Mutational series of a nanobody against a DUF1840 domain-containing protein

The target is a DUF1840 domain-containing protein from Gammaproteobacteria.

Target sequence: MLVTFKTKYYSEITLFGHIATHLLNIMGHSGTVPGAFRPEELPAALQKLMIAVDDKTNMTTDTTIDDDNDDEHDVSLRSRALPVIALLQSAIDANVNVMWE

Starting nanobody, numbered sequentially along the chain: QLQLQESGPGLVKPSETLSLTCTVSGGVSISYYLYWGWIRQPPGKGLEWIGHIKFSGRTNYNPSLENRVTISVDTSKNQFSLKLSSVTAADTAVYYCARGNGLGPPGTVGFFDYRGQGTLVTVSS

Predicted structure:
């Protein structure tokens, strides 16, 4: 499943559903799809995500790591989170919603 | 709308400390962005990355400058600063403050996606 983050003035960001859900959980949301943050909710969500990417902890998803297929690449959650952070920053600057579906 | 404005003395004597401040304005908090930093352009030369600071306070400096450079943030004034100690004529340049979003290659000018207009600092007796 793919989940796409959208806001009015920034390019869409599409992620695998389990990655998107994990990022949303970090941001303080249940991770249900579809969903949205109102502009007033964005600063807290952004701060939580920024703190998480600054942490030295590996941000890979458990479902990716727990497969017995050693050939699968771990996708750093940090590398996926950075574009979402940029989208949130654009939305805060423009005072608009962020949604995902 | 984000605006960055460099301020500080335009003339610094050799061996003294160059000190610049970047004021972040336009209705946004400095704490909403991942990286802030400084670049410079010596006369007739290309842009040079000086360093950056994360929102958390950790710094990364150009190895050729790192023993002389300090970058710091004052969130209460929505400002960040550069101090470059023990300057020589080689430190004469236009200095720019800048913002990074973590998507560009670190340790390069391309790390930054927005910069101020720049301010000339001349090191001269």
């Amino acid at each position: 499943m793919l989940v796409t983050f959208k806001t009015k003035y920034y390019s869409e960001i599409t992620l695998f559903g389990h990655i998107a859900t994990h990022l949303l959980n970090i941001m303080g949301h249940s991770g249900t799809v579809p969903g949205a943050f109102r502009p007033e909710e964005l600063p807290a969500a952004l701060q939580k995500l920024m703190i998480a990417v600054d942490d030295k902890t590996n941000m890979t998803t458990d479902t990716t790591i727990d497969d017995d297929n050693d050939d699968e690449h771990d996708v750093s959650l940090r590398s996926r989170a950075l574009p979402v952070i940029a989208l949130l920053q654009s939305a805060i600057d423009a005072n608009v919603n962020v949604m995902w579906e | 709308q984000l605006q960055l404005q460099e301020s500080g003395p335009g003339l610094v004597k050799p061996s003294e400390t160059l000190s610049l401040t970047c004021t972040v304005s336009g209705g946004v908090s400095i704490s909403y962005y991942l990286y802030w930093g400084w670049i410079r352009q010596p006369p007739g030369k290309g842009l040079e990355w000086i360093g950056h600071i994360k929102f958390s306070g950790r710094t990364n400096y150009n190895p050729s400058l790192e023993n002389r450079v300090t970058i710091s943030v004052d969130t209460s004034k929505n400002q960040f600063s550069l101090k470059l100690s023990s300057v020589t004529a080689a430190d004469t340049a236009v200095y720019y403050c800048a913002r990074g979003n973590g998507l560009g290659p670190p340790g390069t000018v391309g790390f930054f996606d927005y910069r101020g207009q720049g301010t000339l600092v001349t090191v001269s007796s």

All structures and binding effects here are model predictions, and experiments might show otherwise.

The first mutant combines Y32L in CDR1 with S56H in CDR2, and computed binding goes down. An aromatic ring gives way to an aliphatic branch, and a small hydroxyl side chain to an imidazole. Neither the mutant nor its parent, the starting nanobody, is placed reliably on the target, so contacts cannot explain the drop. The parent, meaning the best design so far, is kept unless a mutant improves on it.

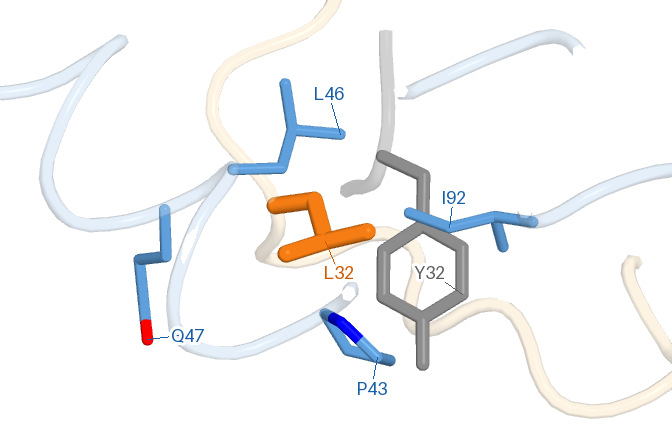
Y32L near target P43, L46, Q47 and I92, with the old side chain in gray, the new one in orange and target residues in blue. Here and below, any dashes link polar atoms that lie close in one sampled model; a bond that most other predictions lack is treated as absent in the text.

With Y32E and S56N, computed binding also goes down. Glutamate puts a negative charge where the binder had a largely nonpolar ring, while asparagine is a bulkier polar group than serine. The binding mode remains uncertain, and the two effects cannot be separated.

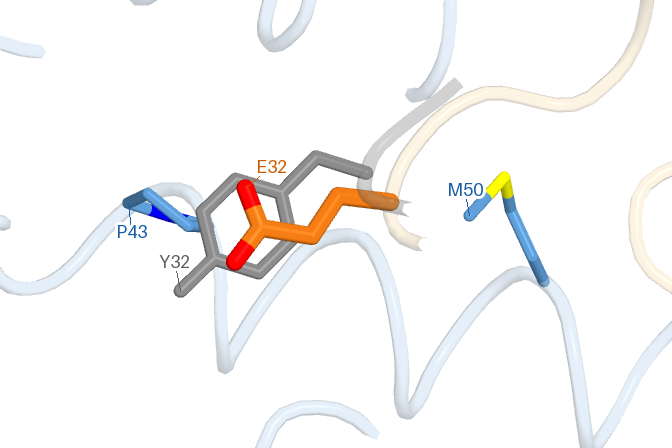
Y32E beside target P43 and M50, with the parent superposed on the mutant's pose.

Pairing Y32H with the CDR2 mutation F55I sends computed binding down. Histidine keeps a ring, though a smaller and more polar one, and isoleucine stays hydrophobic but lacks the flat face of phenylalanine. Without a trustworthy model of the complex, either change could be responsible.

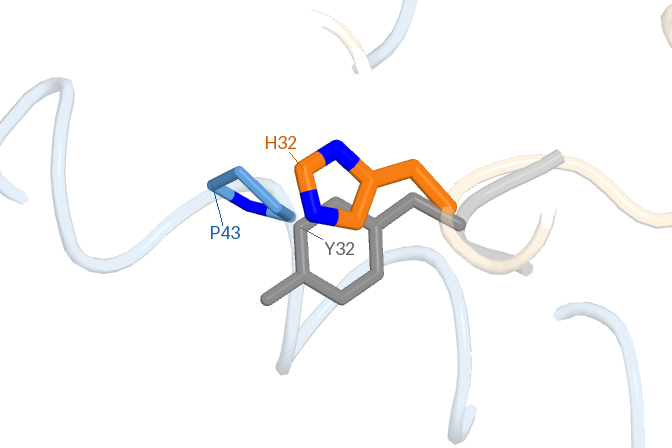
Y32H beside target P43, with the parent overlaid on the mutant's pose.

V28K, in CDR1, leaves computed binding about the same. A short hydrophobic side chain becomes long, flexible and positively charged, yet the nanobody still has no well-defined position on the target. The parent keeps its valine.

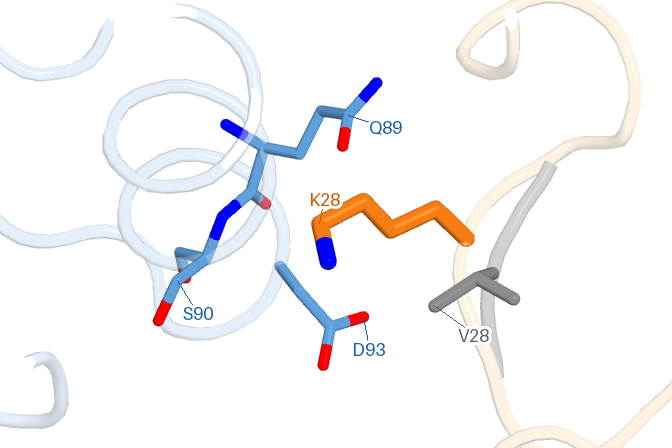
V28K near target Q89, S90 and D93, with the parent aligned to the mutant's pose.

Computed binding goes down with F55R. Since this mutation stands alone, it suggests that a nonpolar ring suits binder position 55 better than a charged guanidinium group, although the pose is too uncertain to identify a partner on the target.

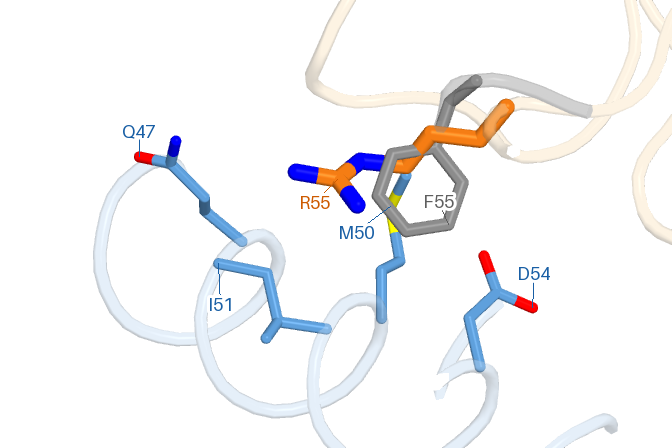
F55R with target Q47, M50, I51 and D54.

The next mutant carries Y33F in CDR1 and G102R in CDR3, and its computed binding goes down. One mutation removes only a hydroxyl, whereas the other adds a long cationic side chain and restricts the backbone at a former glycine. No dependable contacts show which matters more.

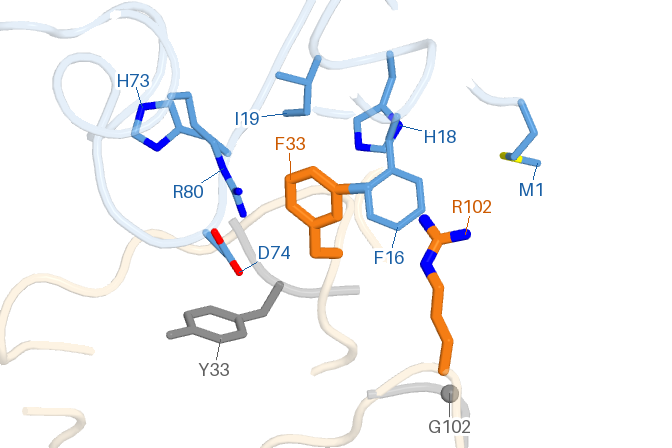
Y33F and G102R with target M1, F16, H18, I19, H73, D74 and R80, the parent being superposed on the mutant's pose.

Y33Q alone takes computed binding down. Glutamine can form hydrogen bonds, as tyrosine can, but has no aromatic surface. The ring may therefore be useful here, an inference that rests on chemistry because the interface is unresolved.

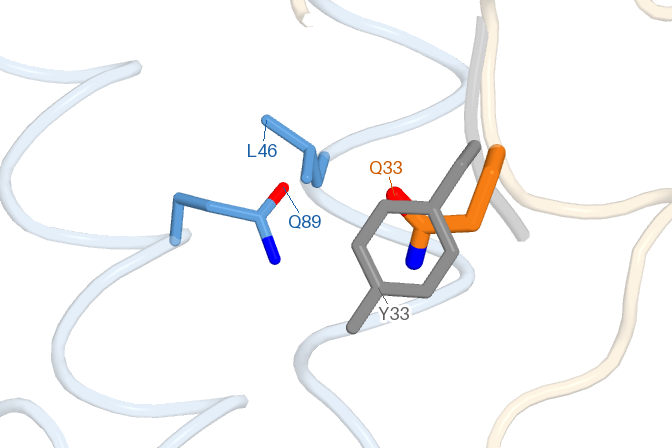
Y33Q near target L46 and Q89, with the parent overlaid on the mutant's pose.

When S56I is combined with G102K, computed binding goes down. CDR2 trades a hydroxyl for a branched hydrocarbon, and CDR3 gains bulk and positive charge. Both mutations enlarge small residues, but the modelled placement is too doubtful to say whether crowding is the cause.

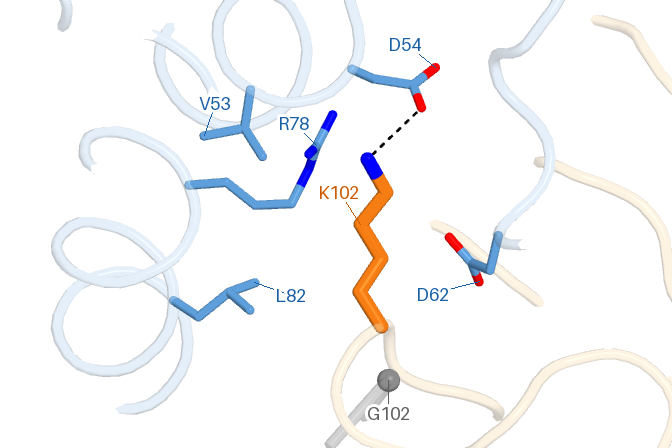
G102K with target V53, D54, D62, R78 and L82.

S56G brings computed binding down as well. Removing the serine side chain eliminates a possible hydrogen-bonding group and makes the loop more flexible. Either could be costly, and there is no reliable pose to distinguish them.

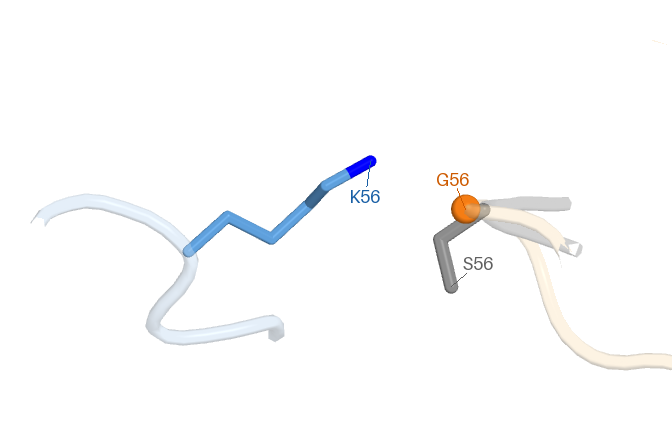
S56G near target K56, with the parent aligned to the mutant's pose.

For Y33I, computed binding goes down, again without interpretable contacts. A nonpolar side chain and a polar one have now each fallen short of tyrosine as single mutations at binder position 33, which suggests that the size or flat shape of the ring counts.

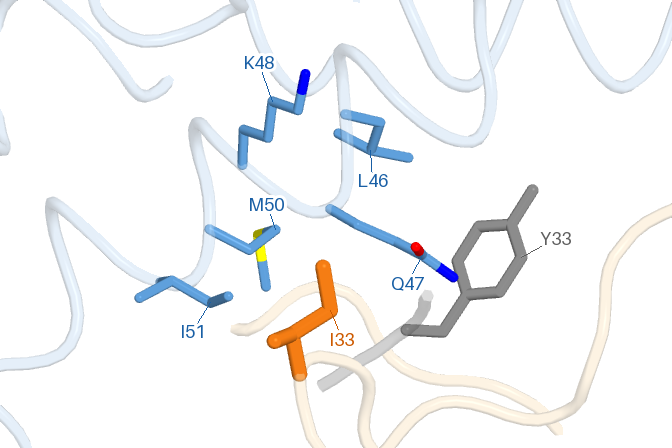
Y33I among target L46, Q47, K48, M50 and I51, with the parent superposed on the mutant's pose.

F55Y moves computed binding down. The ring is preserved and only a hydroxyl is added at its tip. Taken with F55R, this hints that binder position 55 tolerates extra polarity or length poorly, though the geometry is still unsettled. The starting nanobody remains the parent.

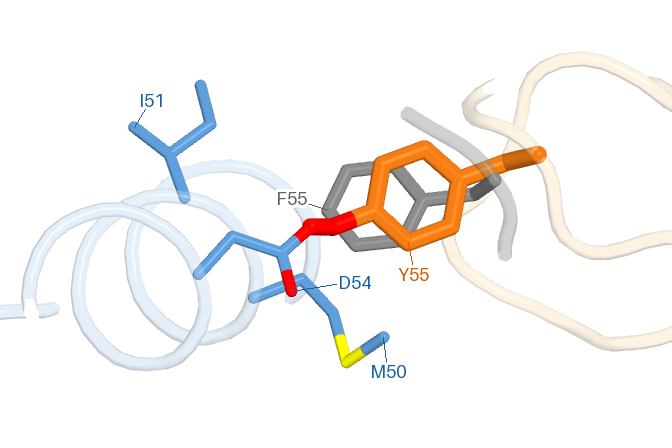
F55Y with target M50, I51 and D54.

With V28L, computed binding goes up sharply. The valine parent has no credible docking arrangement, whereas the mutant adopts a defined one in which binder L28 lies against Q89, I92 and D93 on a target helix. Leucine is one carbon larger than valine and branches farther from the backbone, so it plausibly reaches the hydrophobic side chain of target I92 and the methylene groups of its polar neighbours. Lysine also has reach but made no difference, which suggests that the branched, nonpolar tip is what matters. The V28L mutant becomes the parent.

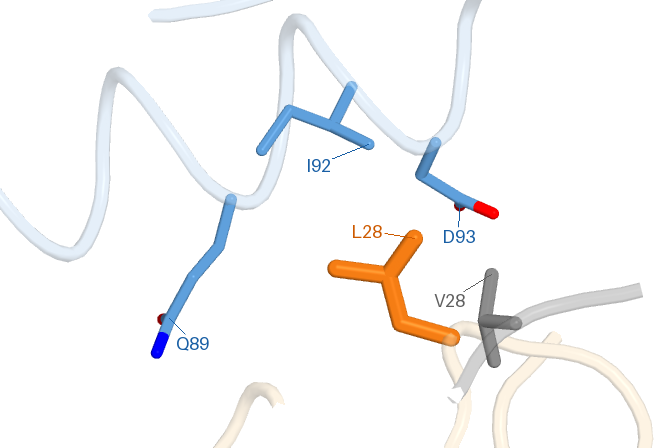
V28L with target Q89, I92 and D93.

Adding K54S in CDR2 and L103W in CDR3 makes computed binding go up. Binder L103 touched only target L82, while the broader indole of W103 covers target S79, L82 and P83, a mostly nonpolar patch of helix. Binder K54 formed a salt bridge with target D54, and the serine replaces it with a hydrogen bond to the same residue.

Other contacts shift too. Binder S56 gains a hydrogen bond to target D54, binder R58 gains one to the backbone of that aspartate, and binder Y35 loses its hydrogen bond to target R78. The short serine may let CDR2 close around the aspartate, and the tryptophan may bury more surface, but neither mutation is tested alone and the gain belongs to the pair. Both join V28L in the new parent.

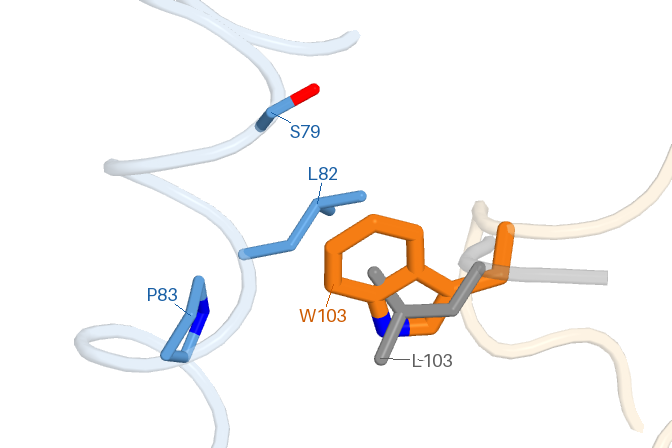
L103W with target S79, L82 and P83.

S54W drives computed binding far down. The hydrogen bond from binder S54 to target D54 is lost, and the tryptophan simply rests against the aspartate. Binder Y35 recovers its hydrogen bond to target R78, which is evidently not enough to compensate. Serine and lysine each offer the carboxylate a polar partner, whereas a rigid, bulky indole probably shields it from water and crowds its other partners. The parent retains S54.

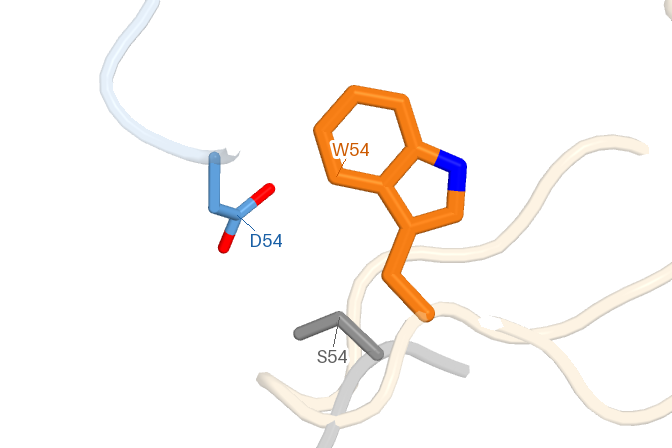
Binder mutation S54W beside target D54.

Computed binding goes down steeply for the CDR1 double mutant S31G and Y32P. In the parent, S31 only grazes target M50, but Y32 sits against target P43 and L46 and forms a hydrogen bond through its backbone to target Q89. The mutant can no longer be positioned with confidence. Proline removes the aromatic ring and the backbone amide hydrogen, and a glycine-proline pair could reshape the loop. The parent's contacts make Y32P the likelier cause, although it is not isolated. Neither mutation is kept.

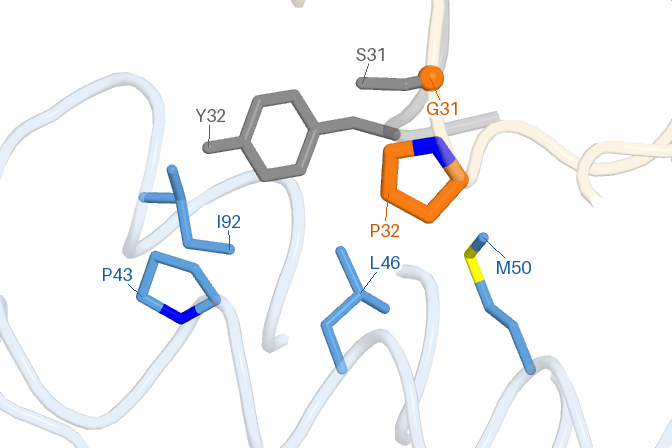
S31G and Y32P near target P43, L46, M50 and I92, with the mutant superposed on the parent's pose.

Y33L together with R58S sends computed binding down by a wide margin. Binder Y33 had leaned on target Q89, and binder R58 had held target D54 through both a salt bridge and a hydrogen bond to its backbone. After the mutations, no dependable binding mode remains. Serine has neither the charge nor the length of arginine, and leucine lacks the flat face of tyrosine, so both losses may contribute. The parent is unchanged.

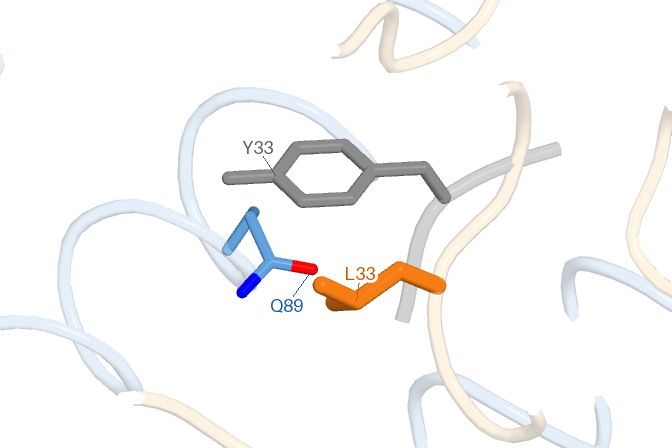
Y33L beside target Q89.

With Y33S, computed binding goes down. The close packing of the tyrosine against target Q89 is reduced to glancing contacts with target M50 and Q89, and binder F55 loses its contact with target D54. The ring thus seems to supply packing of its own and may help to position the neighbouring CDR2 loop. A need for a large, flat side chain would also fit the drops seen with glutamine and isoleucine in the starting background. Y33 stays in the parent.

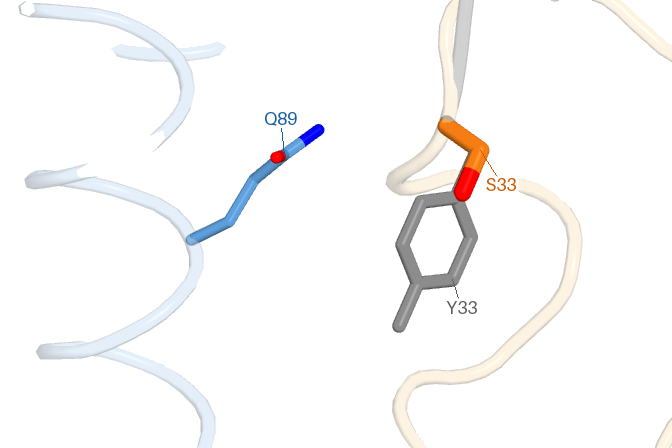
Y33S beside target Q89.

In the mutant with Y35S in CDR1 and F55K in CDR2, computed binding goes down heavily. In the parent, Y35 forms a hydrogen bond with target D54, and F55 lies across target M50, I51 and D54; the mutant's placement is unreliable. Serine keeps a hydroxyl but is probably too short to deliver it to the aspartate. Lysine could in principle pair with that aspartate, but it would bring a charge next to the nonpolar methionine and isoleucine. This reading agrees with F55R and F55Y, though the share of each mutation is unknown. Both are discarded.

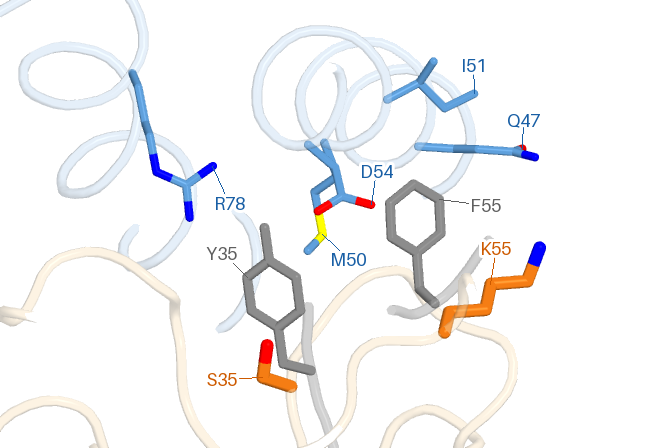
Y35S and F55K with target Q47, M50, I51, D54 and R78.

The best design overall carries V28L, K54S and L103W. Its computed binding is far above that of the starting nanobody, and its interface is predicted with confidence.

Final nanobody sequence: QLQLQESGPGLVKPSETLSLTCTVSGGLSISYYLYWGWIRQPPGKGLEWIGHISFSGRTNYNPSLENRVTISVDTSKNQFSLKLSSVTAADTAVYYCARGNGWGPPGTVGFFDYRGQGTLVTVSS

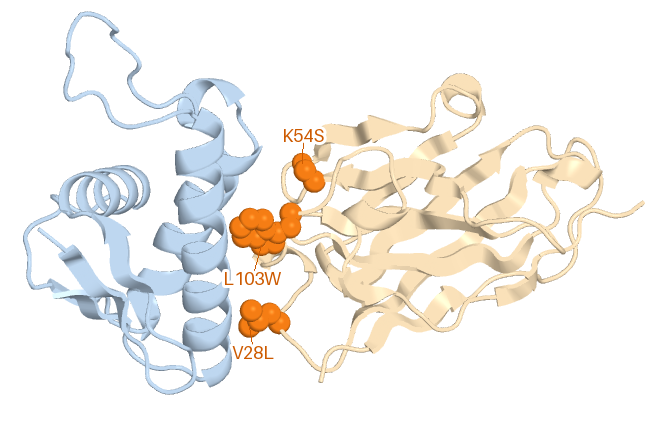
The whole final complex, with the target in pale blue, the binder in pale orange and the side chains that differ from the start as orange spheres.

The predictions favor a binder that covers the target's helical surface with hydrophobic and aromatic side chains. At binder position 28, leucine against target Q89, I92 and D93 is much preferred to valine or lysine. Binder position 33 does best with tyrosine against target Q89, and position 55 with phenylalanine over target M50 and I51. Binder Y32 on target P43 and L46, and W103 on target S79, L82 and P83, extend the aromatic coverage, though their support comes from double mutants. Binder L34, which is never varied, adds nonpolar contact with target M50 and I85.

The predictions also favor surrounding target D54 with polar partners: hydroxyl-bearing residues at binder positions 35, 54 and 56, and arginine at position 58. Binder G102 makes a backbone hydrogen bond to target R78, and both double mutants that place a long cationic side chain there lower computed binding. The changes to avoid, on this modelled evidence, are a bulky ring at binder position 54, charge or an added hydroxyl at 55, removal of the serine at 56, and loss of the aromatic ring at 33 and probably at 32.